This post follows a small designed protein, a minibinder, as it is mutated against a STAS/SEC14 domain-containing protein from Maribacter.

Target sequence: MGWKSEYNNVENIMELTLEGVMDFKTLTEAIFIIVESAKNHNTVKYLADCRLVMTEFGRGQIFELINRFFPEWDIPIGSIVSIIEPKDIDAKTKAEFYVYAVKKLGWDADIFPNRKRALEWLNKH

Starting binder sequence: MKKYSKLSDEDLIDILKYYVETPDDSEDVDEDFDELFKLIYEELGGAKGLSEETKKKLEEIYDDYFNQ

Structure prediction before any mutation:
């Protein structure tokens, strides 16, 4: 279980990798940290590698994250998020819900089967 | 009650509809739906703030979920 973040200086994007069993508290901490790092590097582009994650939270908690926490963190509304889809079906359903909900906030977001396609889409912006 | 979301009322209803229309294998799907429904219900104004039209829409969504 765990996560890590890296700034990809070649592509000027923040990369988040999620792995193992992820609970809502840890997810919230990870996203807050990567958002702060994105601001420090002057980027609004994120790549989330979710291939090996399993989730211990529901879509209600994803909604709470997007609706209650994101506004408090001053995340730029025009953020661009590319997700490498989870292999776990339950986690994939959660990621798809996340994409749908953040697009309602005006973010550009999508989910992809592999890293190559996720990066290609992100670089078109 | 003050609304803290950037999501419009229509966006909130769309998110509920998306949930109902999306297949899900999770063992806790009904509990997850109840949690989401309550959160959106309160965001839309709750019992005192909802129009009759919006209450009807929400009742239809709730019924659609549990009568599938």
């Amino acid at each position: 279980m765990g996560w890590k973040s890296e700034y990809n200086n070649v592509e000027n994007i923040m990369e988040l990798t999620l792995e193992g069993v992820m609970d809502f508290k840890t997810l919230t901490e990870a996203i807050f940290i990567i958002v702060e790092s994105a601001k420090n590097h002057n980027t609004v582009k994120y790549l989330a590698d979710c291939r090996l994650v399993m989730t211990e939270f529901g879509r209600g908690q994803i909604f709470e994250l997007i609706n209650r926490f994101f506004p408090e963190w001053d995340i730029p509304i025009g953020s661009i998020v590319s997700i490498i889809e989870p292999k776990d079906i339950d986690a994939k359903t959660k990621a798809e819900f996340y994409v749908y909900a953040v697009k309602k906030l005006g973010w550009d977001a999508d989910i992809f089967p592999n890293r190559k396609r996720a990066l290609e889409w992100l670089n078109k912006h | 009650m003050k609304k803290y979301s950037k999501l419009s009322d229509e966006d909130l209803i769309d998110i509920l509809k998306y949930y109902v229309e999306t297949p899900d294998d999770s063992e806790d799907v009904d509990e997850d739906f109840d949690e989401l429904f309550k959160l959106i219900y309160e965001e839309l104004g709750g019992a005192k703030g909802l129009s009759e039209e919006t209450k009807k829409k929400l009742e239809e969504i709730y019924d659609d979920y549990f009568n599938q």

The structures and the effects described here are all computed, the effects by comparing how a structure prediction model scores each interface, and nothing has been measured in a lab.

The first candidate carries E43Y, on the binder's second helix. It ranks better than the starting design and becomes the template. Glu43 hydrogen-bonds to the target's Asn67, while Tyr43 makes no lasting contact with the target. The binder's Asp32 also loses its salt bridge to target Arg59, so the contacts don't account for the gain. One possibility is that a charged side chain is costly at this spot.

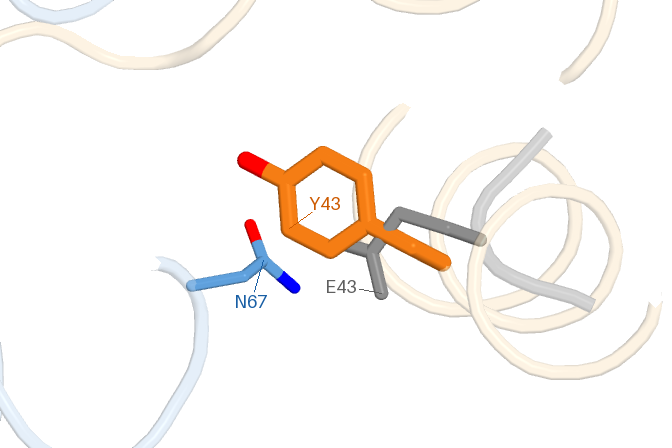
E43Y near target Asn67, with the old side chain in gray, the new one in orange and the target in blue. These views use one predicted model apiece and draw its polar contacts as dashes; the text goes by what most predictions agree on, which may be fewer bonds.

Next comes I40Y, also on helix 2. This candidate ranks far worse, and the template stays as it is. Ile40 is a greasy side chain resting against the target's Phe63. With tyrosine there, the model no longer settles on a reliable placement for the binder, so there are no new contacts to interpret. Tyrosine is much bulkier than isoleucine and carries a polar hydroxyl, and either property may be a poor match for this spot.

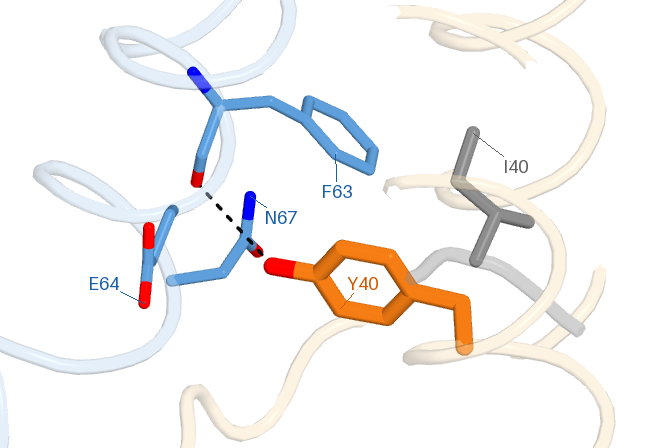
I40Y, drawn with target residues Phe63, Glu64 and Asn67.

Y19F removes a single hydroxyl group from a residue on helix 1. The candidate is predicted to bind more tightly than the template, and it takes over that role. Tyr19 lies against the target's Arg59 and Phe97; Phe19 keeps the contact with Arg59 but not the one with Phe97. Elsewhere, Asp32 regains its salt bridge to Arg59. The ring survives and only the polar group goes, which suggests that the hydroxyl isn't needed here.

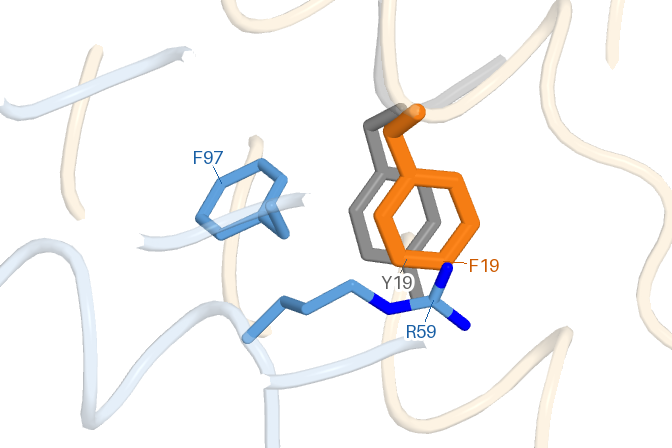
Y19F beside target residues Arg59 and Phe97.

The fourth candidate pairs two neighboring helix 1 mutations, Y18F and F19S. Its predicted binding is far weaker, so the template is kept. Phe18 still covers the target's Phe97 and Tyr100 and adds Glu96. Ser19, by contrast, only grazes Arg59 and Phe97, where Phe19 had lain firmly against Arg59. The small, polar serine probably covers too little surface, but the two mutations arrive together, so the drop can't be assigned to either one.

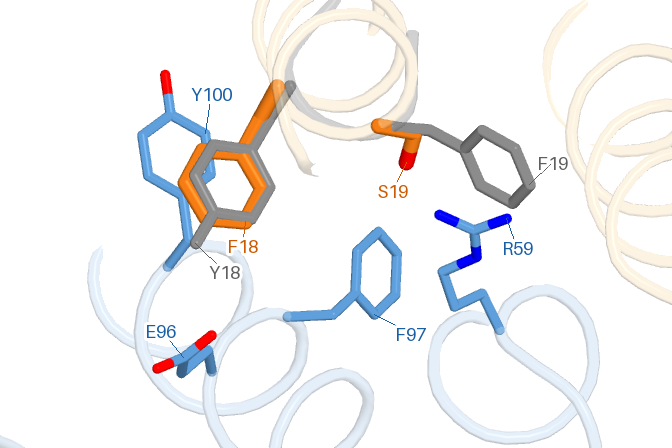
Y18F and F19S, with target residues Arg59, Glu96, Phe97 and Tyr100.

Y4N changes a residue in the loop at the start of the binder. Predicted binding is about the same, and the template stands. Tyr4 leans on the target's Arg68, whereas Asn4 has no steady partner. The neighboring Ser5 also loses its contacts with target Asn67, including a hydrogen bond between the two backbones. That these losses cost so little suggests that this stretch of loop adds little to the template's score.

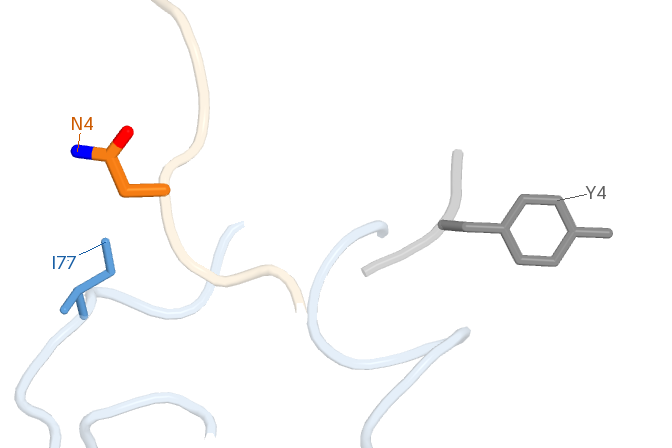
Y4N in the binder's first loop, near target Ile77.

I15F enlarges a greasy residue in the middle of helix 1. The candidate ranks level with the template, which isn't replaced. Ile15 touches the target's Phe97 and Lys104. Phe15 reaches those two and also Phe63, Tyr100 and Ala101. The broader contact brings no predicted gain; the binder's Leu7 gives up Lys104 and Leu105 in the same model, which may offset it.

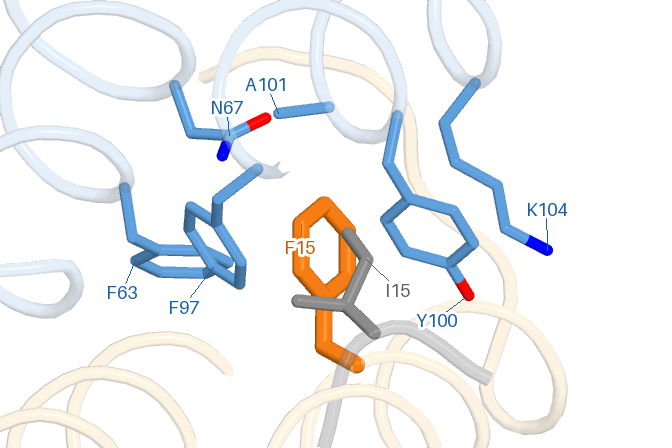
I15F among target residues Phe63, Asn67, Phe97, Tyr100, Ala101 and Lys104.

Another double candidate combines T22F, in the loop between the helices, with L39R on helix 2. It is expected to be a far weaker binder, and the template remains. Thr22 only brushes the target's Arg59 and Thr93; in Phe22, the residue's backbone hydrogen-bonds to Arg59. Leu39 rests on Gly60 and Phe63, and Arg39 trades that for a salt bridge with the target's Glu64. Swapping greasy contact for charge beside Phe63 is a plausible cause, though the pair can't be separated.

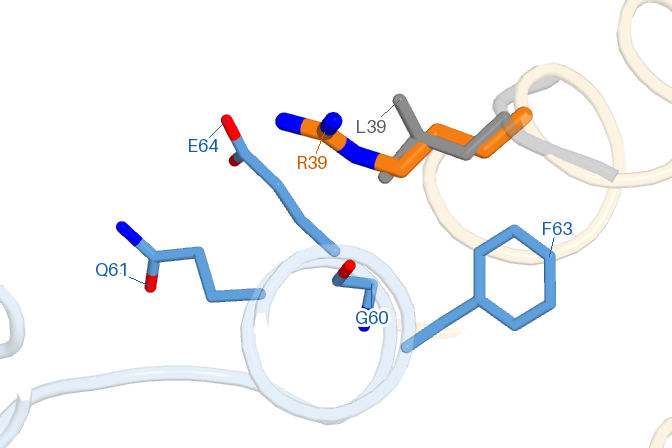
L39R, with target residues Gly60, Gln61, Phe63 and Glu64.

D14N takes the negative charge off a helix 1 residue. The result is about even, and the template holds. Asp14 forms a salt bridge with the target's Lys104 and also lies against Tyr100. Asn14 is nearly the same size but neutral, and it has only slight contact with either. Losing an ion pair without a predicted penalty suggests that this one is worth little, perhaps because it is exposed to water.

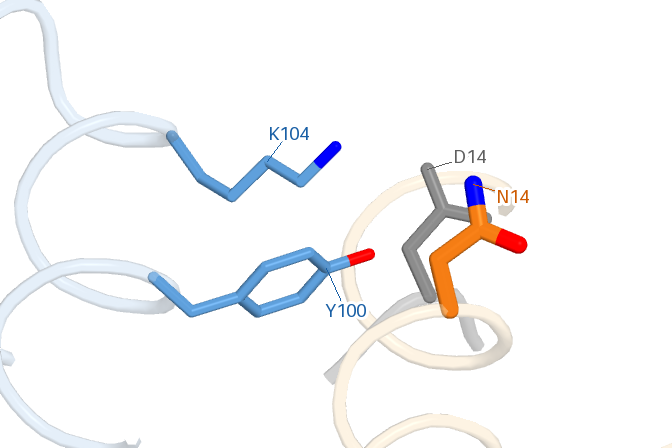
D14N by target residues Tyr100 and Lys104.

Y4F returns to the first loop and strips the hydroxyl from Tyr4. Predicted binding barely differs, so the template carries on. Phe4 leaves Arg68 and settles against the target's Phe70, Pro71 and Trp107, a greasier set of neighbors. Meanwhile Lys3 lets go of Pro71, and Ser5 loses its backbone hydrogen bond to Asn67. The new contacts and the lost ones may roughly cancel.

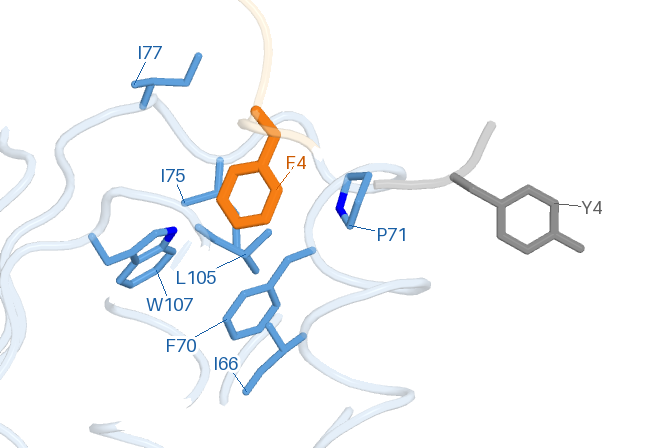
Y4F, with target residues Ile66, Phe70, Pro71, Ile75, Ile77, Leu105 and Trp107.

F19K puts a positive charge where the template has a phenylalanine. This candidate ranks far worse and is set aside. Lys19 still lies against the target's Arg59, but both side chains are positive, and like charges repel. The whole binder also shifts on the target, and several contacts from the first loop disappear. Repulsion at Arg59 is the likely reason.

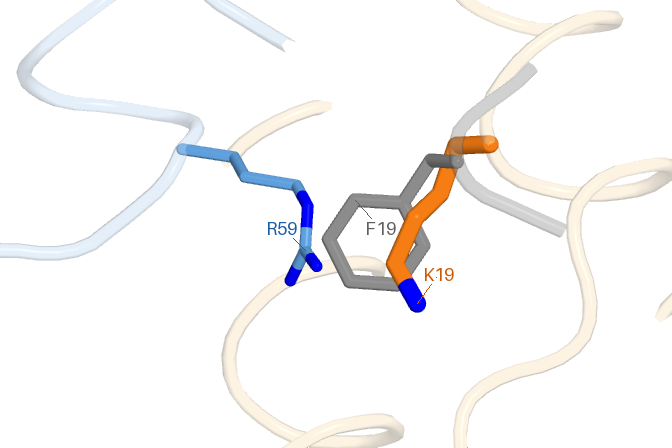
F19K facing target Arg59.

I40K places a lysine at the helix 2 position that faces the target's Phe63. Predicted binding is far weaker, and the template is unchanged. As with tyrosine here, the model finds no placement it trusts. A charged side chain gains little from a greasy partner like Phe63, which probably explains much of the loss.

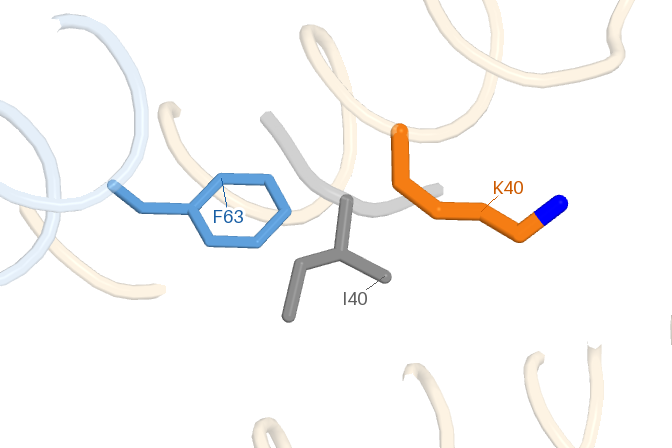
I40K opposite target Phe63.

K3I swaps a charged loop residue for a greasy one. The candidate scores much like the template, which stays. Lys3 touches the target's Pro71 and forms a salt bridge with Asp74, while Ile3 has no lasting contact. Other residues shift in partial compensation: Tyr4 moves onto Pro71, and Asp11 forms a salt bridge with Lys104. The salt bridge to Asp74 therefore seems dispensable in this template.

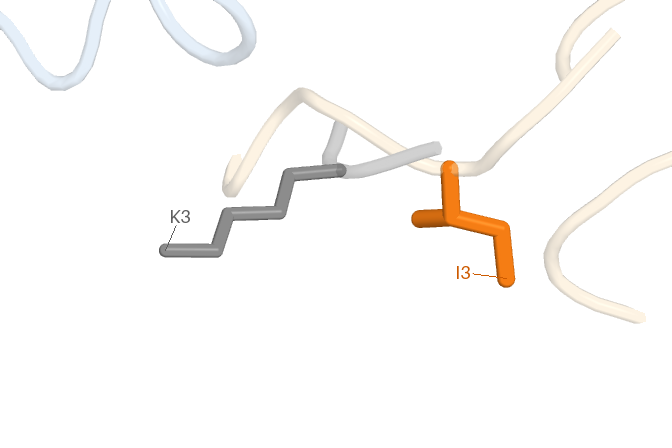
K3I in the binder's first loop, where no target residue is close enough to be drawn.

K2P changes the residue next door. It makes no real difference to predicted binding, and the template is retained. Lys2 sits near the target's Arg68, positive beside positive, and Pro2 touches nothing steadily. Removing that mild clash of charges might be expected to help, but the prediction shows no such benefit; the chain end is probably too loosely placed for it to matter.

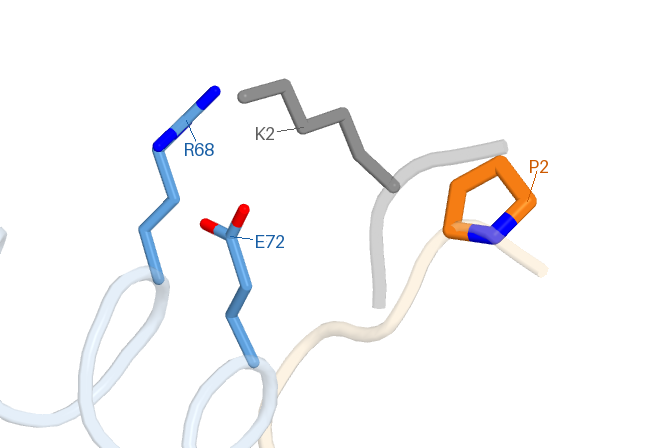
K2P near target residues Arg68 and Glu72.

I40V makes the gentlest change yet at position 40, trimming one carbon from the side chain. The candidate ranks worse, though not as badly as those with tyrosine or lysine there, and the template stays. Val40 still rests against the target's Phe63, and other residues even pick up contacts. The smaller side chain probably fills the space beside Phe63 less completely.

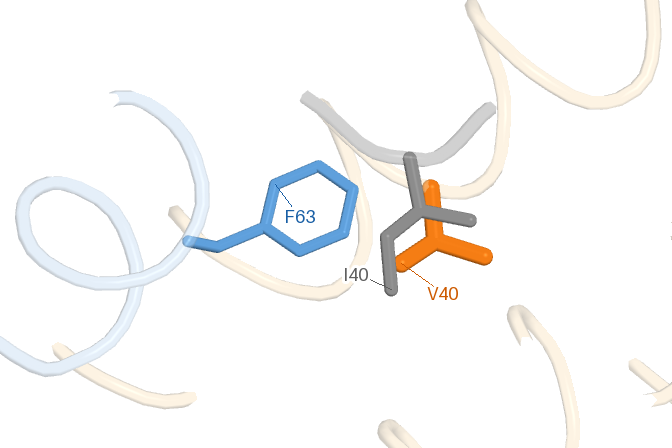
I40V against target Phe63.

F19A and L39V come as a pair, one on each helix, and both shrink a greasy side chain. The candidate is predicted to bind much more weakly, leaving the template in place. Ala19 hardly reaches the target's Arg59, which Phe19 covers. Val39 keeps Leu39's contacts with Gly60 and Phe63. The contact lost at position 19 looks like the more obvious culprit, but the two effects aren't isolated.

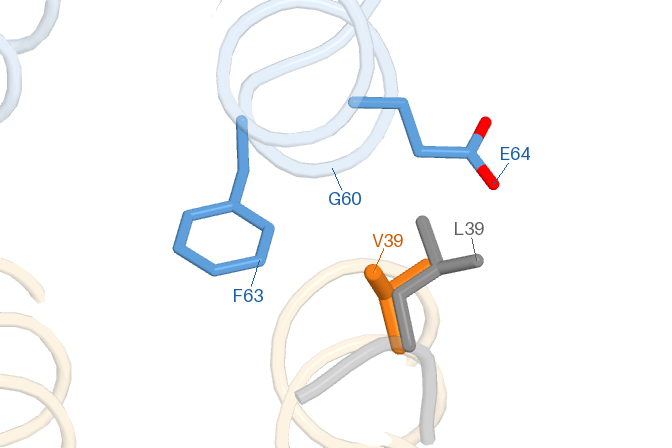
L39V, with target residues Gly60, Phe63 and Glu64.

Y4W and E35I are also tested together. Predicted binding comes out about equal, so the template doesn't change. Trp4 leaves Arg68 for the target's Ile77 and Leu105. On helix 2, Glu35 only skims Gln61, whereas Ile35 lies on Gly60. The binder settles in a shifted position, and Lys3 loses its contacts with Pro71 and Asp74. More greasy surface at these two sites, taken together, brings no predicted advantage.

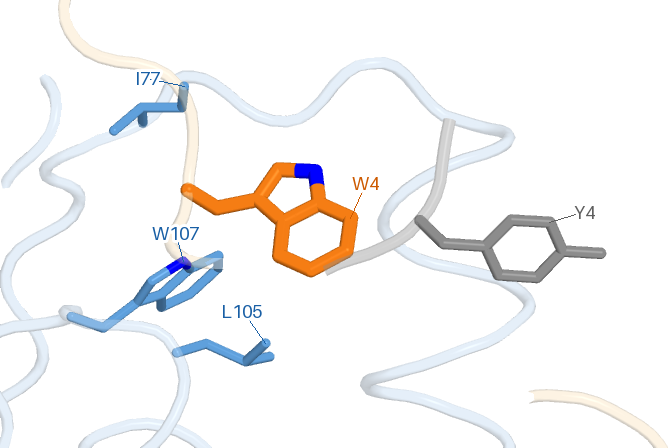
Y4W by target residues Ile77, Leu105 and Trp107.

D14F replaces the helix 1 aspartate with a large aromatic. The outcome is again roughly neutral, and the template persists. The salt bridge to the target's Lys104 goes, and Phe14 makes only light contact with Lys104 and Tyr100. Since neither a neutral polar residue nor a bulky greasy one moves the prediction much, position 14 appears tolerant.

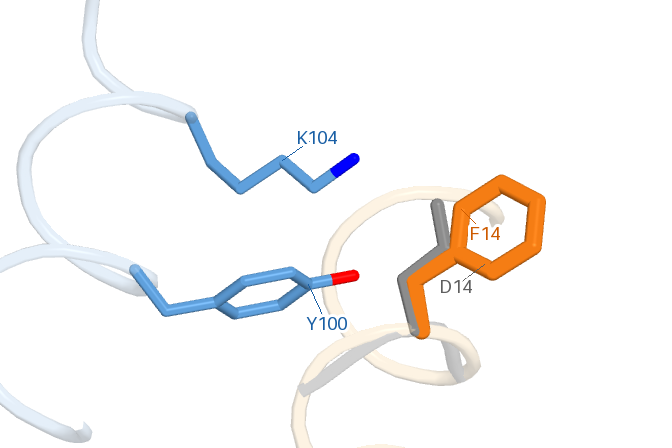
D14F beside target residues Tyr100 and Lys104.

D11E and I15L join on helix 1. The pair ranks about the same as the template, which is kept. Glu11 has the same charge as Asp11 and the same neighbor, the target's Lys104. Leu15 gives up Lys104 but touches Phe63, Phe97, Tyr100 and Ala101. Both mutations preserve the character of the original side chain, which fits the flat result.

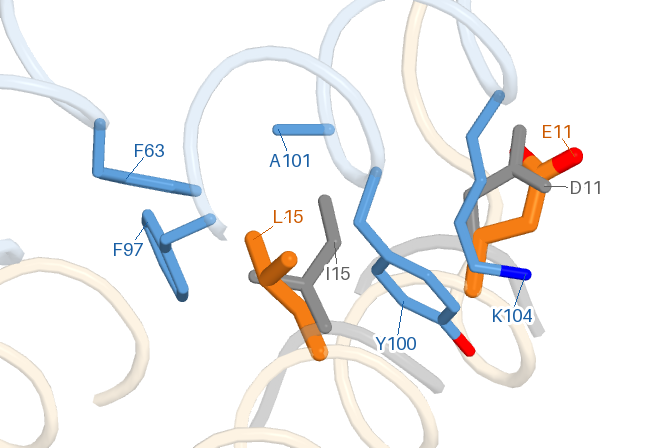
D11E and I15L, with target residues Phe63, Phe97, Tyr100, Ala101 and Lys104.

L7I and Y43A arrive together, one in the first loop and one on helix 2. This candidate ranks better and becomes the new template. Ile7 keeps Leu7's contacts with the target's Lys104 and Leu105 and adds Asn67. Ala43, like Tyr43 before it, makes only marginal contact. Nearby, Tyr4 moves onto the target's Ile75 and Pro76. The contacts point toward position 7, but the pair is never split, so the credit stays shared.

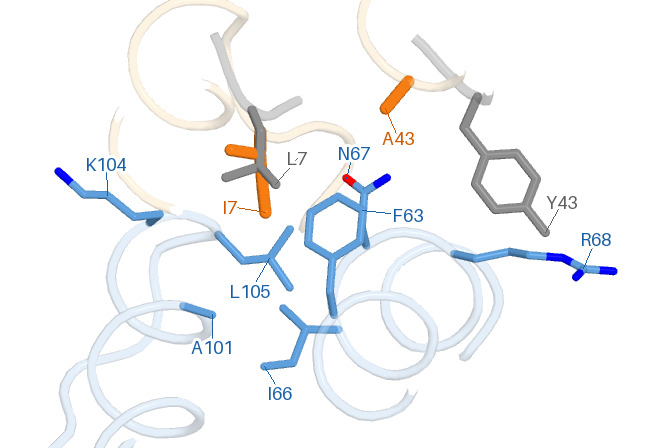
L7I and Y43A, with target residues Phe63, Ile66, Asn67, Arg68, Ala101, Lys104 and Leu105.

That template is the best design overall. It differs from the starting binder by L7I, Y19F and E43A, and its predicted binding is far stronger.

Best binder sequence: MKKYSKISDEDLIDILKYFVETPDDSEDVDEDFDELFKLIYEALGGAKGLSEETKKKLEEIYDDYFNQ

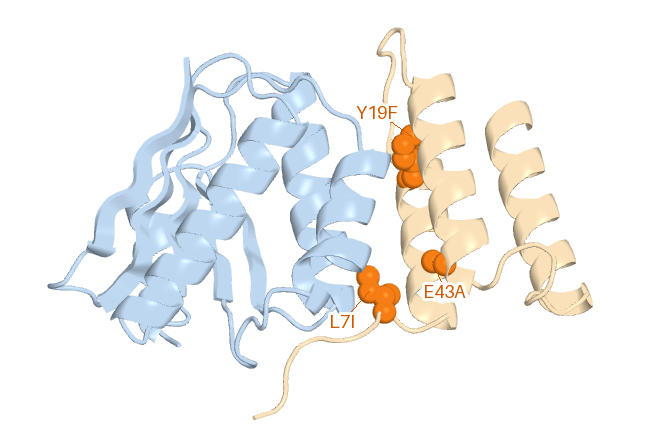
The whole complex, with the target in pale blue, the binder in pale orange and the side chains that differ from the start as orange spheres.

What does this target want from a binder? Above all, the predictions favor a greasy helix 2 face against the target's Phe63. Position 40 is the clearest case: isoleucine ranks above valine, and well above tyrosine and lysine, so both size and greasiness seem to count. Leucine at position 39 covers Phe63 and Gly60. Arginine and valine there appear only in pairs that rank far worse, so keeping leucine is sensible but not proven necessary.

Position 19, over the target's Arg59, favors an aromatic ring without a hydroxyl. Lysine is to be avoided, most likely because it repels the arginine. Serine and alanine also look poor, though each was tested alongside another mutation. Asp24 and Asp32 supply negative charge to Arg59 in the best design's model; neither was varied, so their value is only inferred.

Position 15 needs a greasy side chain for the pocket around Phe97 and Tyr100, and isoleucine, phenylalanine and, in a pair, leucine all seem to serve. Position 43 does better without glutamate, even though glutamate makes a hydrogen bond there: tyrosine improves the ranking, and alanine does well alongside L7I.

Other sites are forgiving. Losing the salt bridge from position 14 to Lys104 costs little, as do the changes tried at positions 2, 3 and 4. One caution applies to Tyr4: it was varied when it touched little beyond Arg68, but in the best design it contacts a broad patch from Ile75 to Trp107, so it may matter more now. The broader lesson is that a new contact or salt bridge doesn't guarantee a better prediction; well-matched greasy contact around Phe63 and an uncharged ring over Arg59 look like the safer things to protect.